# Shaping a helical minibinder against ribosomal protein S30

A histidine, able both to pack against nonpolar side chains and to form hydrogen bonds, sits at the start of a helix in this site on bacterial 30S ribosomal protein S30. Around it lie isoleucine and valine side chains, bordered by charged residues.

Target sequence: MAMASNVTYRDLDASEALNAIISKRLTKLGRYCSDIKHSRVVLDSPHNHKHKGKQFRATVEIDLKGNPINICQDDPSIHVAVRDAFDVAERKLKSHAKQLQSRRHRQRPDLDDSFDAVAS

Starting binder, 69 residues with three helices: NSESSEEAREALEAFIEIARELAKNGSPEEILDLWNEVVVRLIPEDDEEAMDLILDDYDEVADLIEELQ

The predicted pose of the binder on its target:
């Protein structure tokens, strides 16, 4: 179901298939880091008429209790842009999760609210 | 829904083989778009193993697209 989804389309038609794949990628990110309050993906197709192809832009925004991560990737293929943006997000989240564990304190303020806030 | 996950897994493997062959001749993006329309709808979000396989195969096709560019 794509209601109140985390995906915003700018200058590009919405796609239920892209929504579904991005929703699954966001779910996978939550497996690496339980501190995510909410996340948002923006897909954009800025016109790039000086070159013969279109450029697509995928932006992944992740809110970690006021410490946001913001990733932006461009590619002629929206699928490559999405893959690249989530690759970077995954690496940053894994690094963030390791920092929390190295403090010997696995305290999580409110993990469930992060995912529920996305759904509401 | 283990049954749905296994059917989607087999469909993914078949699509990857087709996408690799078609990538040499044309439009792996069109194949990936069709794959997303079919396969992503078959897999429930609560089957994390199937989701991982889908995302790994999606990444593999995205690699093919990037190499052909």
């Amino acid at each position: 179901m794509a209601m109140a989804s985390n995906v915003t389309y700018r200058d590009l038609d919405a796609s239920e298939a892209l929504n579904a794949i991005i929703s699954k990628r966001l779910t996978k990110l939550g497996r690496y880091c339980s501190d995510i309050k909410h996340s948002r993906v923006v897909l954009d197709s800025p016109h790039n008429h000086k070159h013969k192809g279109k450029q697509f832009r995928a932006t992944v925004e992740i809110d970690l209790k006021g410490n946001p991560i913001n990733i932006c990737q461009d590619d002629p293929s929206i699928h490559v842009a999405v893959r690249d943006a989530f690759d970077v997000a995954e690496r940053k989240l894994k690094s963030h999760a390791k920092q929390l564990q190295s403090r010997r304190h696995r305290q999580r303020p409110d993990l469930d609210d992060s995912f529920d806030a996305v759904a509401s | 829904n283990s049954e749905s996950s296994e059917e989607a897994r087999e469909a993914l493997e078949a699509f990857i083989e087709i996408a690799r062959e078609l990538a040499k001749n044309g439009s792996p993006e069109e194949i990936l778009d069709l794959w997303n329309e079919v396969v992503v709808r078959l897999i429930p979000e609560d089957d994390e193993e199937a989701m991982d396989l889908i995302l790994d195969d999606y990444d593999e096709v995205a690699d093919l697209i990037e190499e052909l560019q």

All structures and binding effects here are a model's predictions, and none has been measured. Each mutant is built on and compared with the current lead, initially the starting binder.

## Glutamine in place of Glu48, phenylalanine in place of Ile65, isoleucine in place of Gln69

On binder helix 3, Glu48 forms a salt bridge with target Arg31, and Ile65 rests against target Val80. In the binder's tail, Gln69 hydrogen-bonds to target Asp75 and touches Pro76. What follows from changing all three?

Prediction: The mutant is expected to reduce affinity. It has no reliable modelled placement, and no single mutation can be blamed.

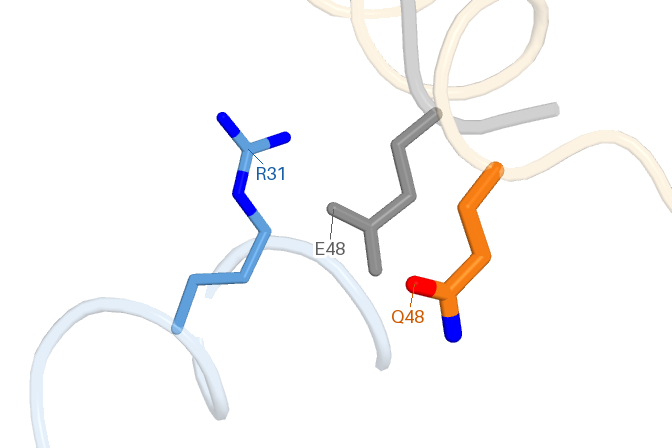
Glutamine (orange) in place of Glu48 (gray), overlaid on the earlier pose, with target Arg31 (blue). Throughout, dashed lines are the polar contacts of just the one model drawn; only those that persist from model to model count as bonds in the text.

## Histidine in place of Ile65

What if only binder Ile65, which lies against target Val80, changes, this time to histidine?

Prediction: Reduced affinity is expected. The bound arrangement is uncertain, but a polar ring probably suits valine's hydrocarbon surface less well than isoleucine does.

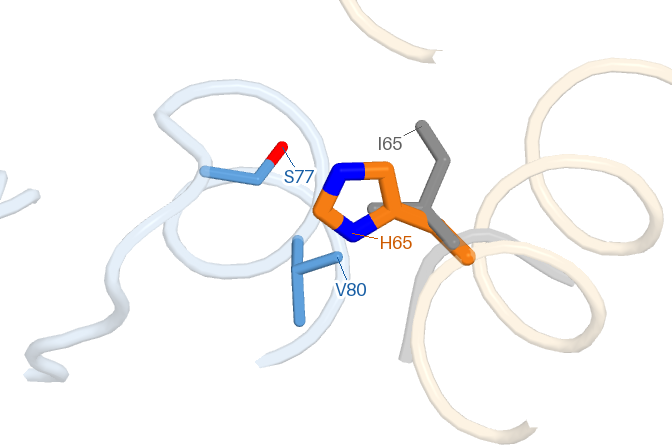
Histidine in place of Ile65, overlaid on the earlier pose, with target Ser77 and Val80.

## Threonine in place of Asp33

Asp33, on binder helix 2, makes no lasting contact with the target. Does threonine here matter?

Prediction: It is expected to reduce affinity, and the complex cannot be modelled with confidence. Contacts do not explain this, though threonine's modest helix propensity might.

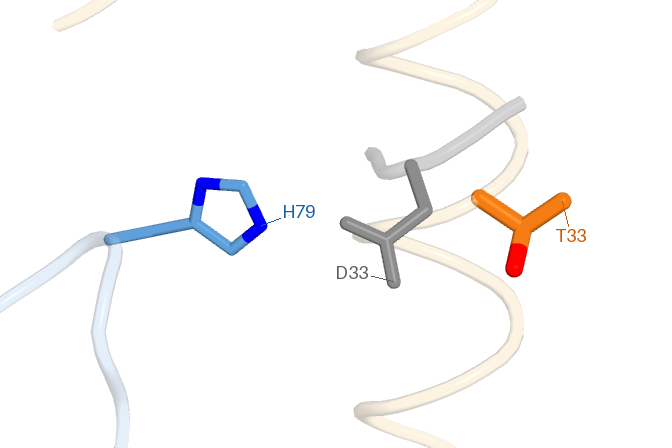
Threonine in place of Asp33, overlaid on the earlier pose, with target His79.

## Leucine in place of Glu29, asparagine in place of Asp33, alanine in place of Asp59

Binder Glu29 and Asp33, on helix 2, lack steady target partners. Asp59, on helix 3, pairs with target Arg25, touches Arg83 and lies near the like-charged Asp87. How does removing these three acids play out?

Prediction: Affinity is expected to fall, with no dependable binding geometry. Losing the Arg25 salt bridge could contribute, but the mutations' effects cannot be separated.

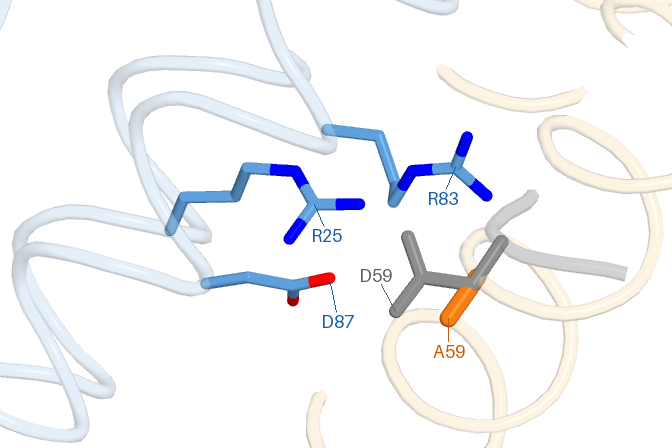
Alanine in place of Asp59, overlaid on the earlier pose, with target Arg25, Arg83 and Asp87.

## Lysine in place of Glu66

Glu66, late in binder helix 3, forms a salt bridge with target Arg83 while sitting close to target Asp84. What does reversing its charge do?

Prediction: The mutation is expected to enhance affinity, and this mutant becomes the current lead. Lys66 pairs with Asp84 and touches target Val80, although it now neighbors the positive Arg83. Elsewhere, the backbone of binder Asp59 gains a hydrogen bond to Arg83, and binder Glu48 loses target Arg31. A positive charge seems to suit this acidic edge of the site.

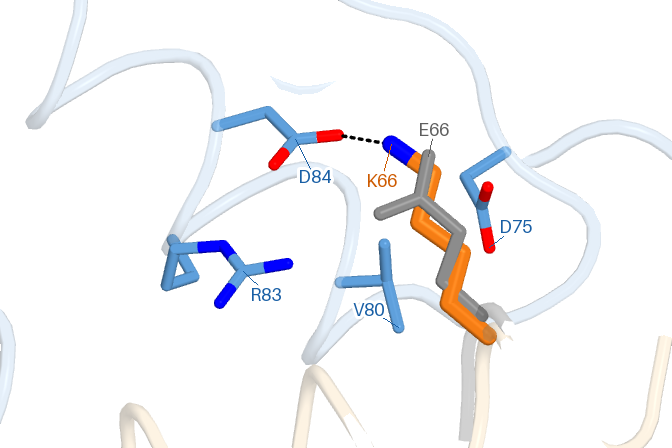
Lysine in place of Glu66, with target Asp75, Val80, Arg83 and Asp84.

## Alanine in place of Leu55, serine in place of Asp63, valine in place of Ile65

Along binder helix 3, Leu55 nestles among target Ile21, Lys24, Arg25 and Lys28, while Asp63 pairs with target Arg83 and Ile65 meets target Val80. What happens when all three shrink?

Prediction: A large reduction in affinity is expected, and no trustworthy complex emerges. Lost nonpolar packing and a lost salt bridge are plausible causes, in unknown proportions.

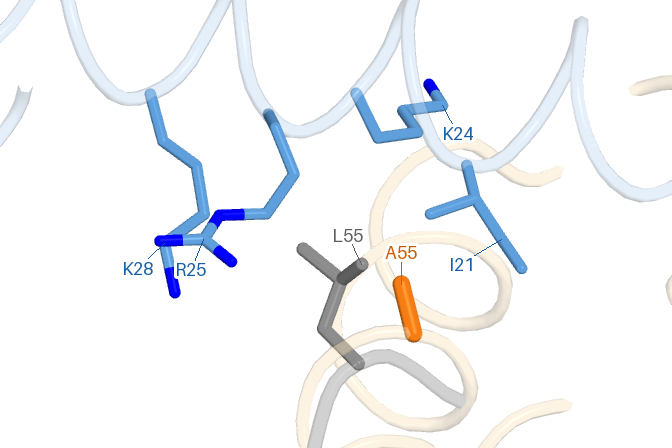
Alanine in place of Leu55, overlaid on the earlier pose, with target Ile21, Lys24, Arg25 and Lys28.

## Glutamate in place of Asp52

Asp52, on binder helix 3, only grazes target Lys28. What comes of carrying the same charge one carbon farther out?

Prediction: This is expected to reduce affinity sharply. The binder's placement becomes uncertain, and the faint original contact does not account for so large an effect.

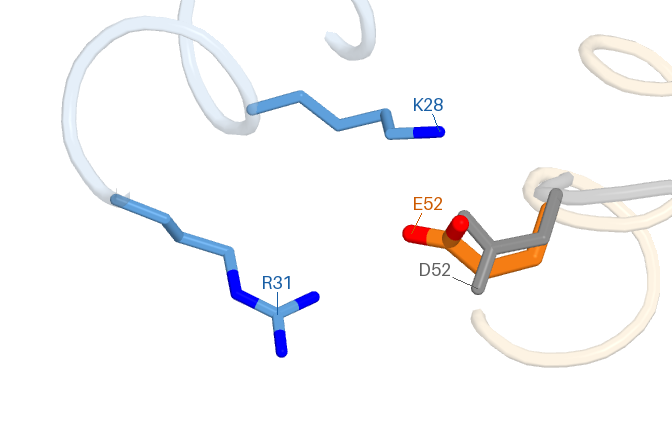
Glutamate in place of Asp52, overlaid on the earlier pose, with target Lys28 and Arg31.

## Phenylalanine in place of Tyr58

Tyr58, midway along binder helix 3, lies against target Ile21 and His79, hydrogen-bonding to the histidine's backbone and side chain. What is the effect of removing its hydroxyl?

Prediction: Greatly enhanced affinity is expected, and Phe58 joins Lys66 in the current lead. The ring keeps both packing partners and adds target Val82 and Arg83, while the residue's backbone hydrogen-bonds to His79. Binder Trp35 and Val61 also reach His79, and Glu48 pairs with target Lys24. Binder Lys66 leaves target Val80, and Asp59 loses its backbone bond to Arg83. Without a polar hydroxyl to accommodate, the ring probably settles better into this largely nonpolar pocket.

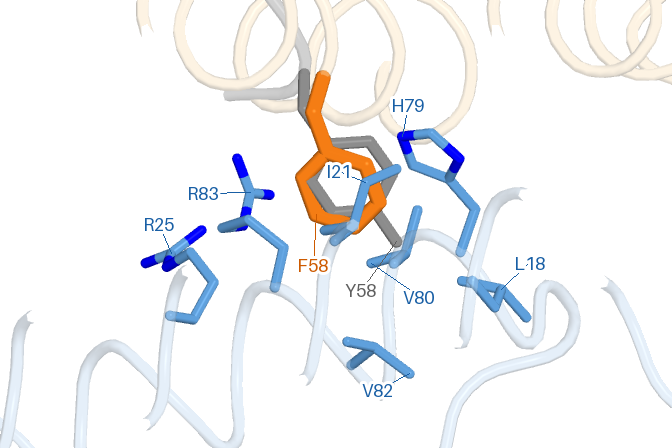
Phenylalanine in place of Tyr58, with target Leu18, Ile21, His79, Val82 and Arg83.

## Arginine in place of Gln69

The binder's last residue, Gln69, hydrogen-bonds to target Asp75 and leans on Pro76. How does a positively charged arginine compare?

Prediction: Arginine is expected to reduce affinity. It keeps Pro76 and forms a salt bridge with Asp75, but binder Lys66 loses the bridge it makes to that aspartate in the current lead. Gains elsewhere include binder Phe58 touching target Leu18. The two positive side chains may be competing for one partner.

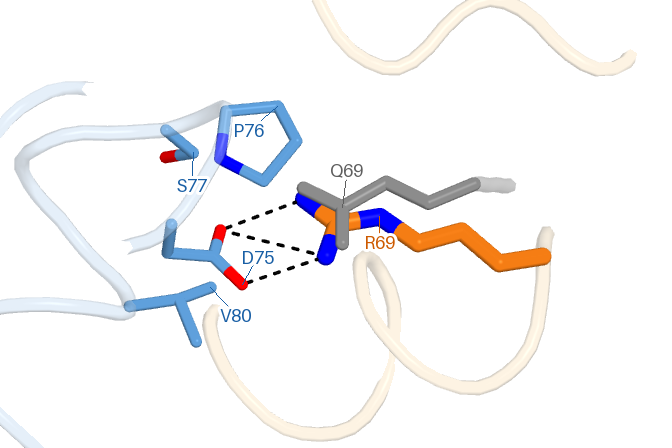
Arginine in place of Gln69, with target Asp75, Pro76, Ser77 and Val80.

## Phenylalanine in place of Trp35, aspartate in place of Asn36 and Glu48

On binder helix 2, Trp35 contacts target Ile21 and His79, and Asn36 just brushes target Ser15 and Ala17. Glu48, on helix 3, pairs with target Lys24. What do a smaller ring and two aspartates bring?

Prediction: Together they are expected to enhance affinity, and all three enter the current lead. Phe35 and Asp48 retain their predecessors' partners, while Asp36 sits against Ala17 and hydrogen-bonds to His79. Binder Val40 also meets Ala17, though His79 loses its contact with binder Val61 and its bond to the Phe58 backbone. The new hydrogen bond may help, but Asp36 is not tested alone.

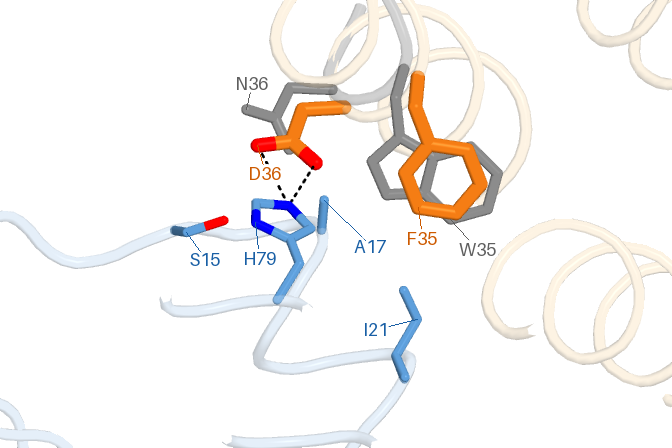
Phenylalanine in place of Trp35 and aspartate in place of Asn36, with target Ser15, Ala17, Ile21 and His79.

## Aspartate in place of Ala62

Ala62, on binder helix 3, touches target Val80 and the positively charged Arg83. How does an aspartate fare here?

Prediction: It is expected to reduce affinity severely, leaving no convincing bound structure. A spot that fits a methyl group probably lacks room for a larger, charged one, even with arginine nearby.

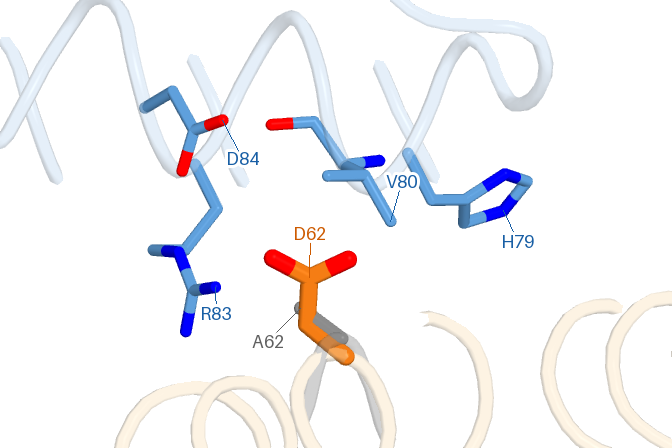
Aspartate in place of Ala62, overlaid on the earlier pose, with target His79, Val80, Arg83 and Asp84.

## Glycine in place of Ala11, aspartate in place of Ser27, arginine in place of Gln69

Binder Ala11, in helix 1, and Ser27, in a loop, have no regular target contact, whereas Gln69 engages target Asp75 and Pro76. What does this combination do?

Prediction: Lower affinity is expected. Gly11 and Asp27 find no partners. Arg69 again takes Asp75 from binder Lys66, which turns toward target Val80, Asp84 and the like-charged Arg83. That exchange may contribute, as might glycine loosening helix 1.

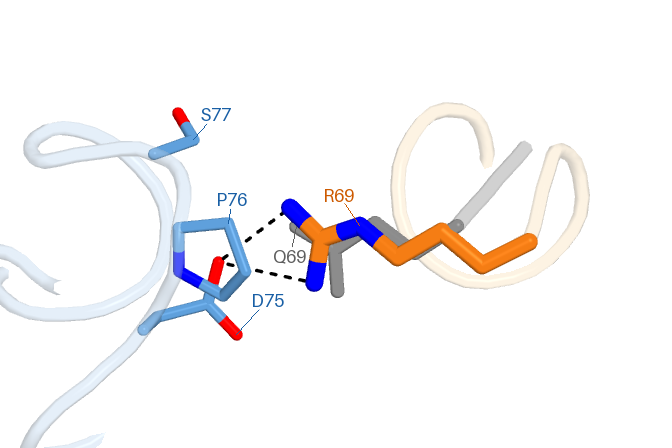
Arginine in place of Gln69, with target Asp75, Pro76 and Ser77.

## Glutamate in place of Asn25

Asn25, on binder helix 1, does not consistently touch the target. Does a negative charge here change anything?

Prediction: Affinity is expected to stay about the same, so the current lead stands. Glu25 also makes no steady contact, which probably explains the indifference.

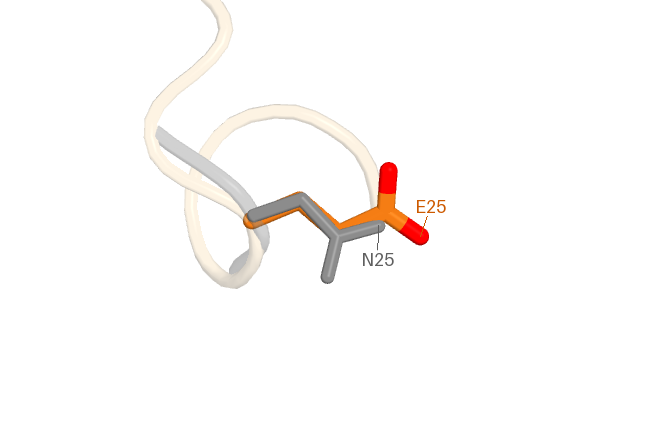
Glutamate in place of Asn25, with no target residue near enough to draw.

## Arginine in place of Glu6 and Gln69, valine in place of Ala50

Binder Glu6, on helix 1, and Ala50, on helix 3, lack stable target contacts, while Gln69 meets target Asp75 and Pro76. Where do these three mutations leave the design?

Prediction: Little change in affinity is expected, and none is carried forward. Arg6 and Val50 stay unengaged. Arg69 pairs with Asp75, touches Pro76 and adds a hydrogen bond to target Ser77. Binder Lys66 again switches to target Asp84, and binder Asp59 loses its bridge to target Arg25. The extra bond or the accompanying mutations may offset the cost of Arg69.

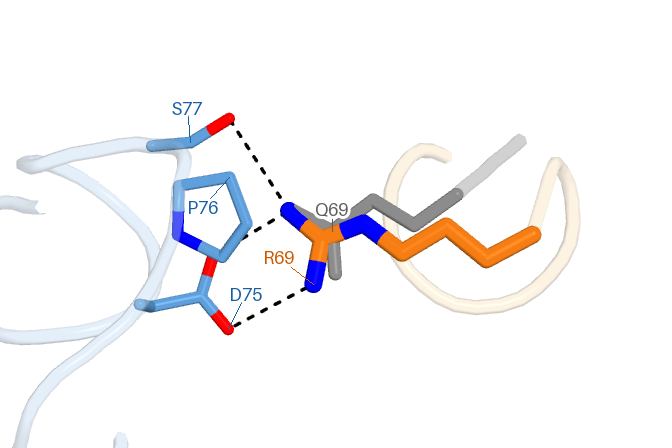
Arginine in place of Gln69, beside target Asp75, Pro76 and Ser77.

## Methionine in place of Phe35, tryptophan in place of Ala62, histidine in place of Ile65

Phe35, on binder helix 2, covers target Ile21 and His79. On helix 3, Ala62 and Ile65 share target Val80, and Ala62 also meets target Arg83. What results from reshaping all three?

Prediction: A steep drop in affinity is expected, with the binding geometry unresolved. His65 is already unfavorable alone, and tryptophan may crowd position 62, but each mutation's share is unknown.

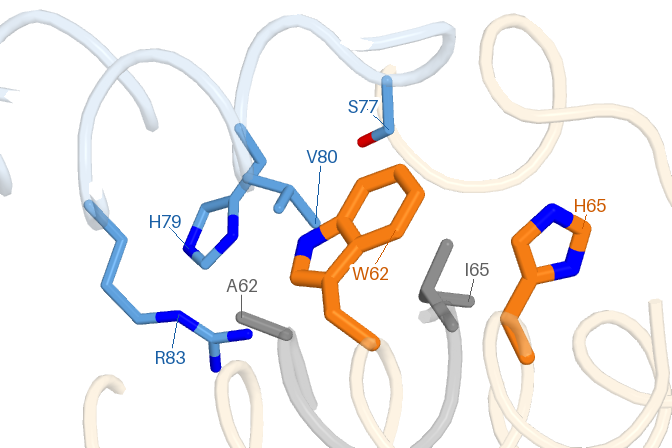
Tryptophan in place of Ala62 and histidine in place of Ile65, with target Ser77, His79, Val80 and Arg83.

## Tyrosine in place of Leu32

Leu32, on binder helix 2, rests on target His79. What does an aromatic side chain do here?

Prediction: Tyrosine is expected to reduce affinity. It still lies against His79, so the contacts offer no clear reason; its bulk or hydroxyl may fit less comfortably.

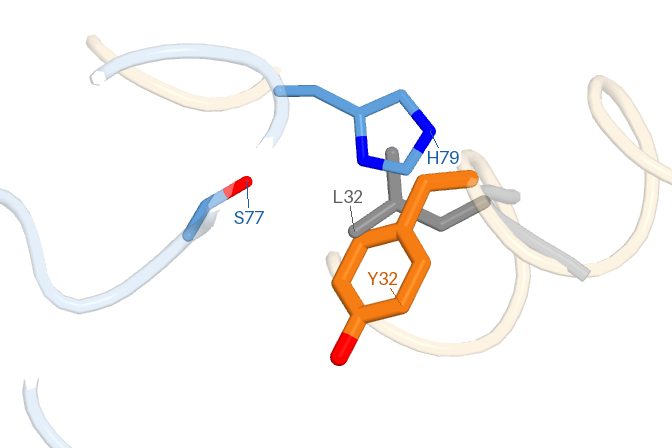
Tyrosine in place of Leu32, with target Ser77 and His79.

## Glutamate in place of Asp48

Asp48, on binder helix 3, forms a salt bridge with target Lys24. What happens when the original glutamate returns?

Prediction: Essentially unchanged affinity is expected, and Asp48 stays. Glutamate makes the same bridge, so either acid appears to serve. This suggests that the earlier three-mutation gain comes from position 35, position 36 or both.

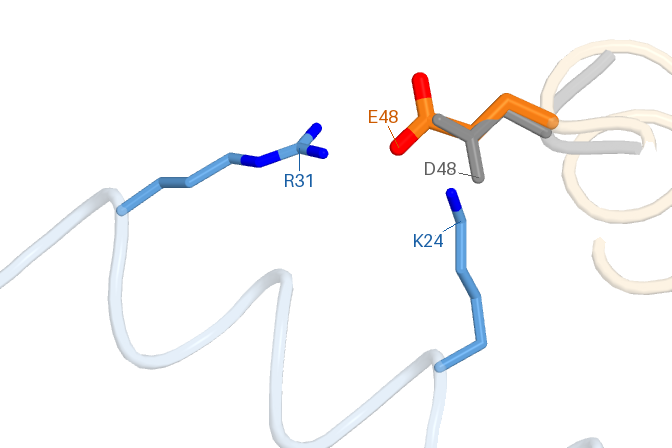
Glutamate in place of Asp48, with target Lys24 and Arg31.

## Tyrosine in place of Asp59

Asp59, on binder helix 3, pairs with target Arg25. How does the design respond to a large, neutral ring here?

Prediction: The mutation is expected to reduce affinity greatly, and the mutant cannot be placed reliably. Loss of the charge pair, perhaps compounded by crowding, is a likely reason, consistent with the earlier mutant containing Ala59.

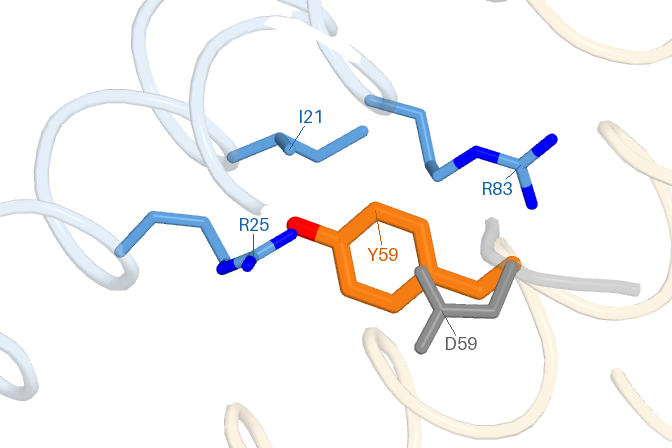
Tyrosine in place of Asp59, overlaid on the earlier pose, with target Ile21, Arg25 and Arg83.

## The resulting design and the target's preferences

The best design carries phenylalanine in place of Trp35 and Tyr58, aspartate in place of Asn36 and Glu48, and lysine in place of Glu66. Together these are expected to enhance affinity greatly over the start, and the interface is modelled with confidence.

Final sequence: NSESSEEAREALEAFIEIARELAKNGSPEEILDLFDEVVVRLIPEDDDEAMDLILDDFDEVADLIKELQ

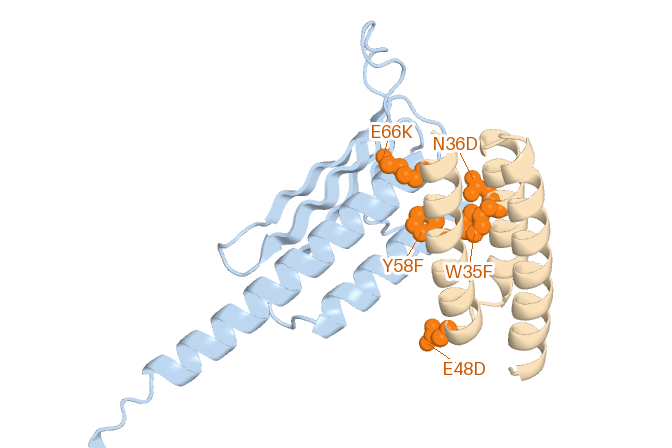
The whole final complex, with the target pale blue, the binder pale orange and side chains that differ from the start as orange spheres.

The predictions favor a nonpolar center on binder helix 3: phenylalanine at 58 against target Ile21, His79 and Val82, leucine at 55 beside target Ile21, and a small alanine at 62 with isoleucine at 65 over target Val80. From helix 2, they favor surrounding target His79 with Leu32, Phe35 and a hydrogen-bonding Asp36, the last two supported only jointly.

Around this center, they favor complementary charges. Binder acids at 48, 52, 59 and 63 face target Lys24, Lys28, Arg25 and Arg83, with either length tolerated at 48 but aspartate preferred at 52. Near target Asp75, lysine at 66 and a neutral glutamine at 69 are preferred.

The predictions argue against a hydroxyl on the ring at 58, charge and probably bulk at 62, histidine at 65, tyrosine at 32 or 59, and threonine at 33. Arginine at 69 brings no predicted benefit despite its salt bridge, so a new contact is best judged alongside whatever it displaces.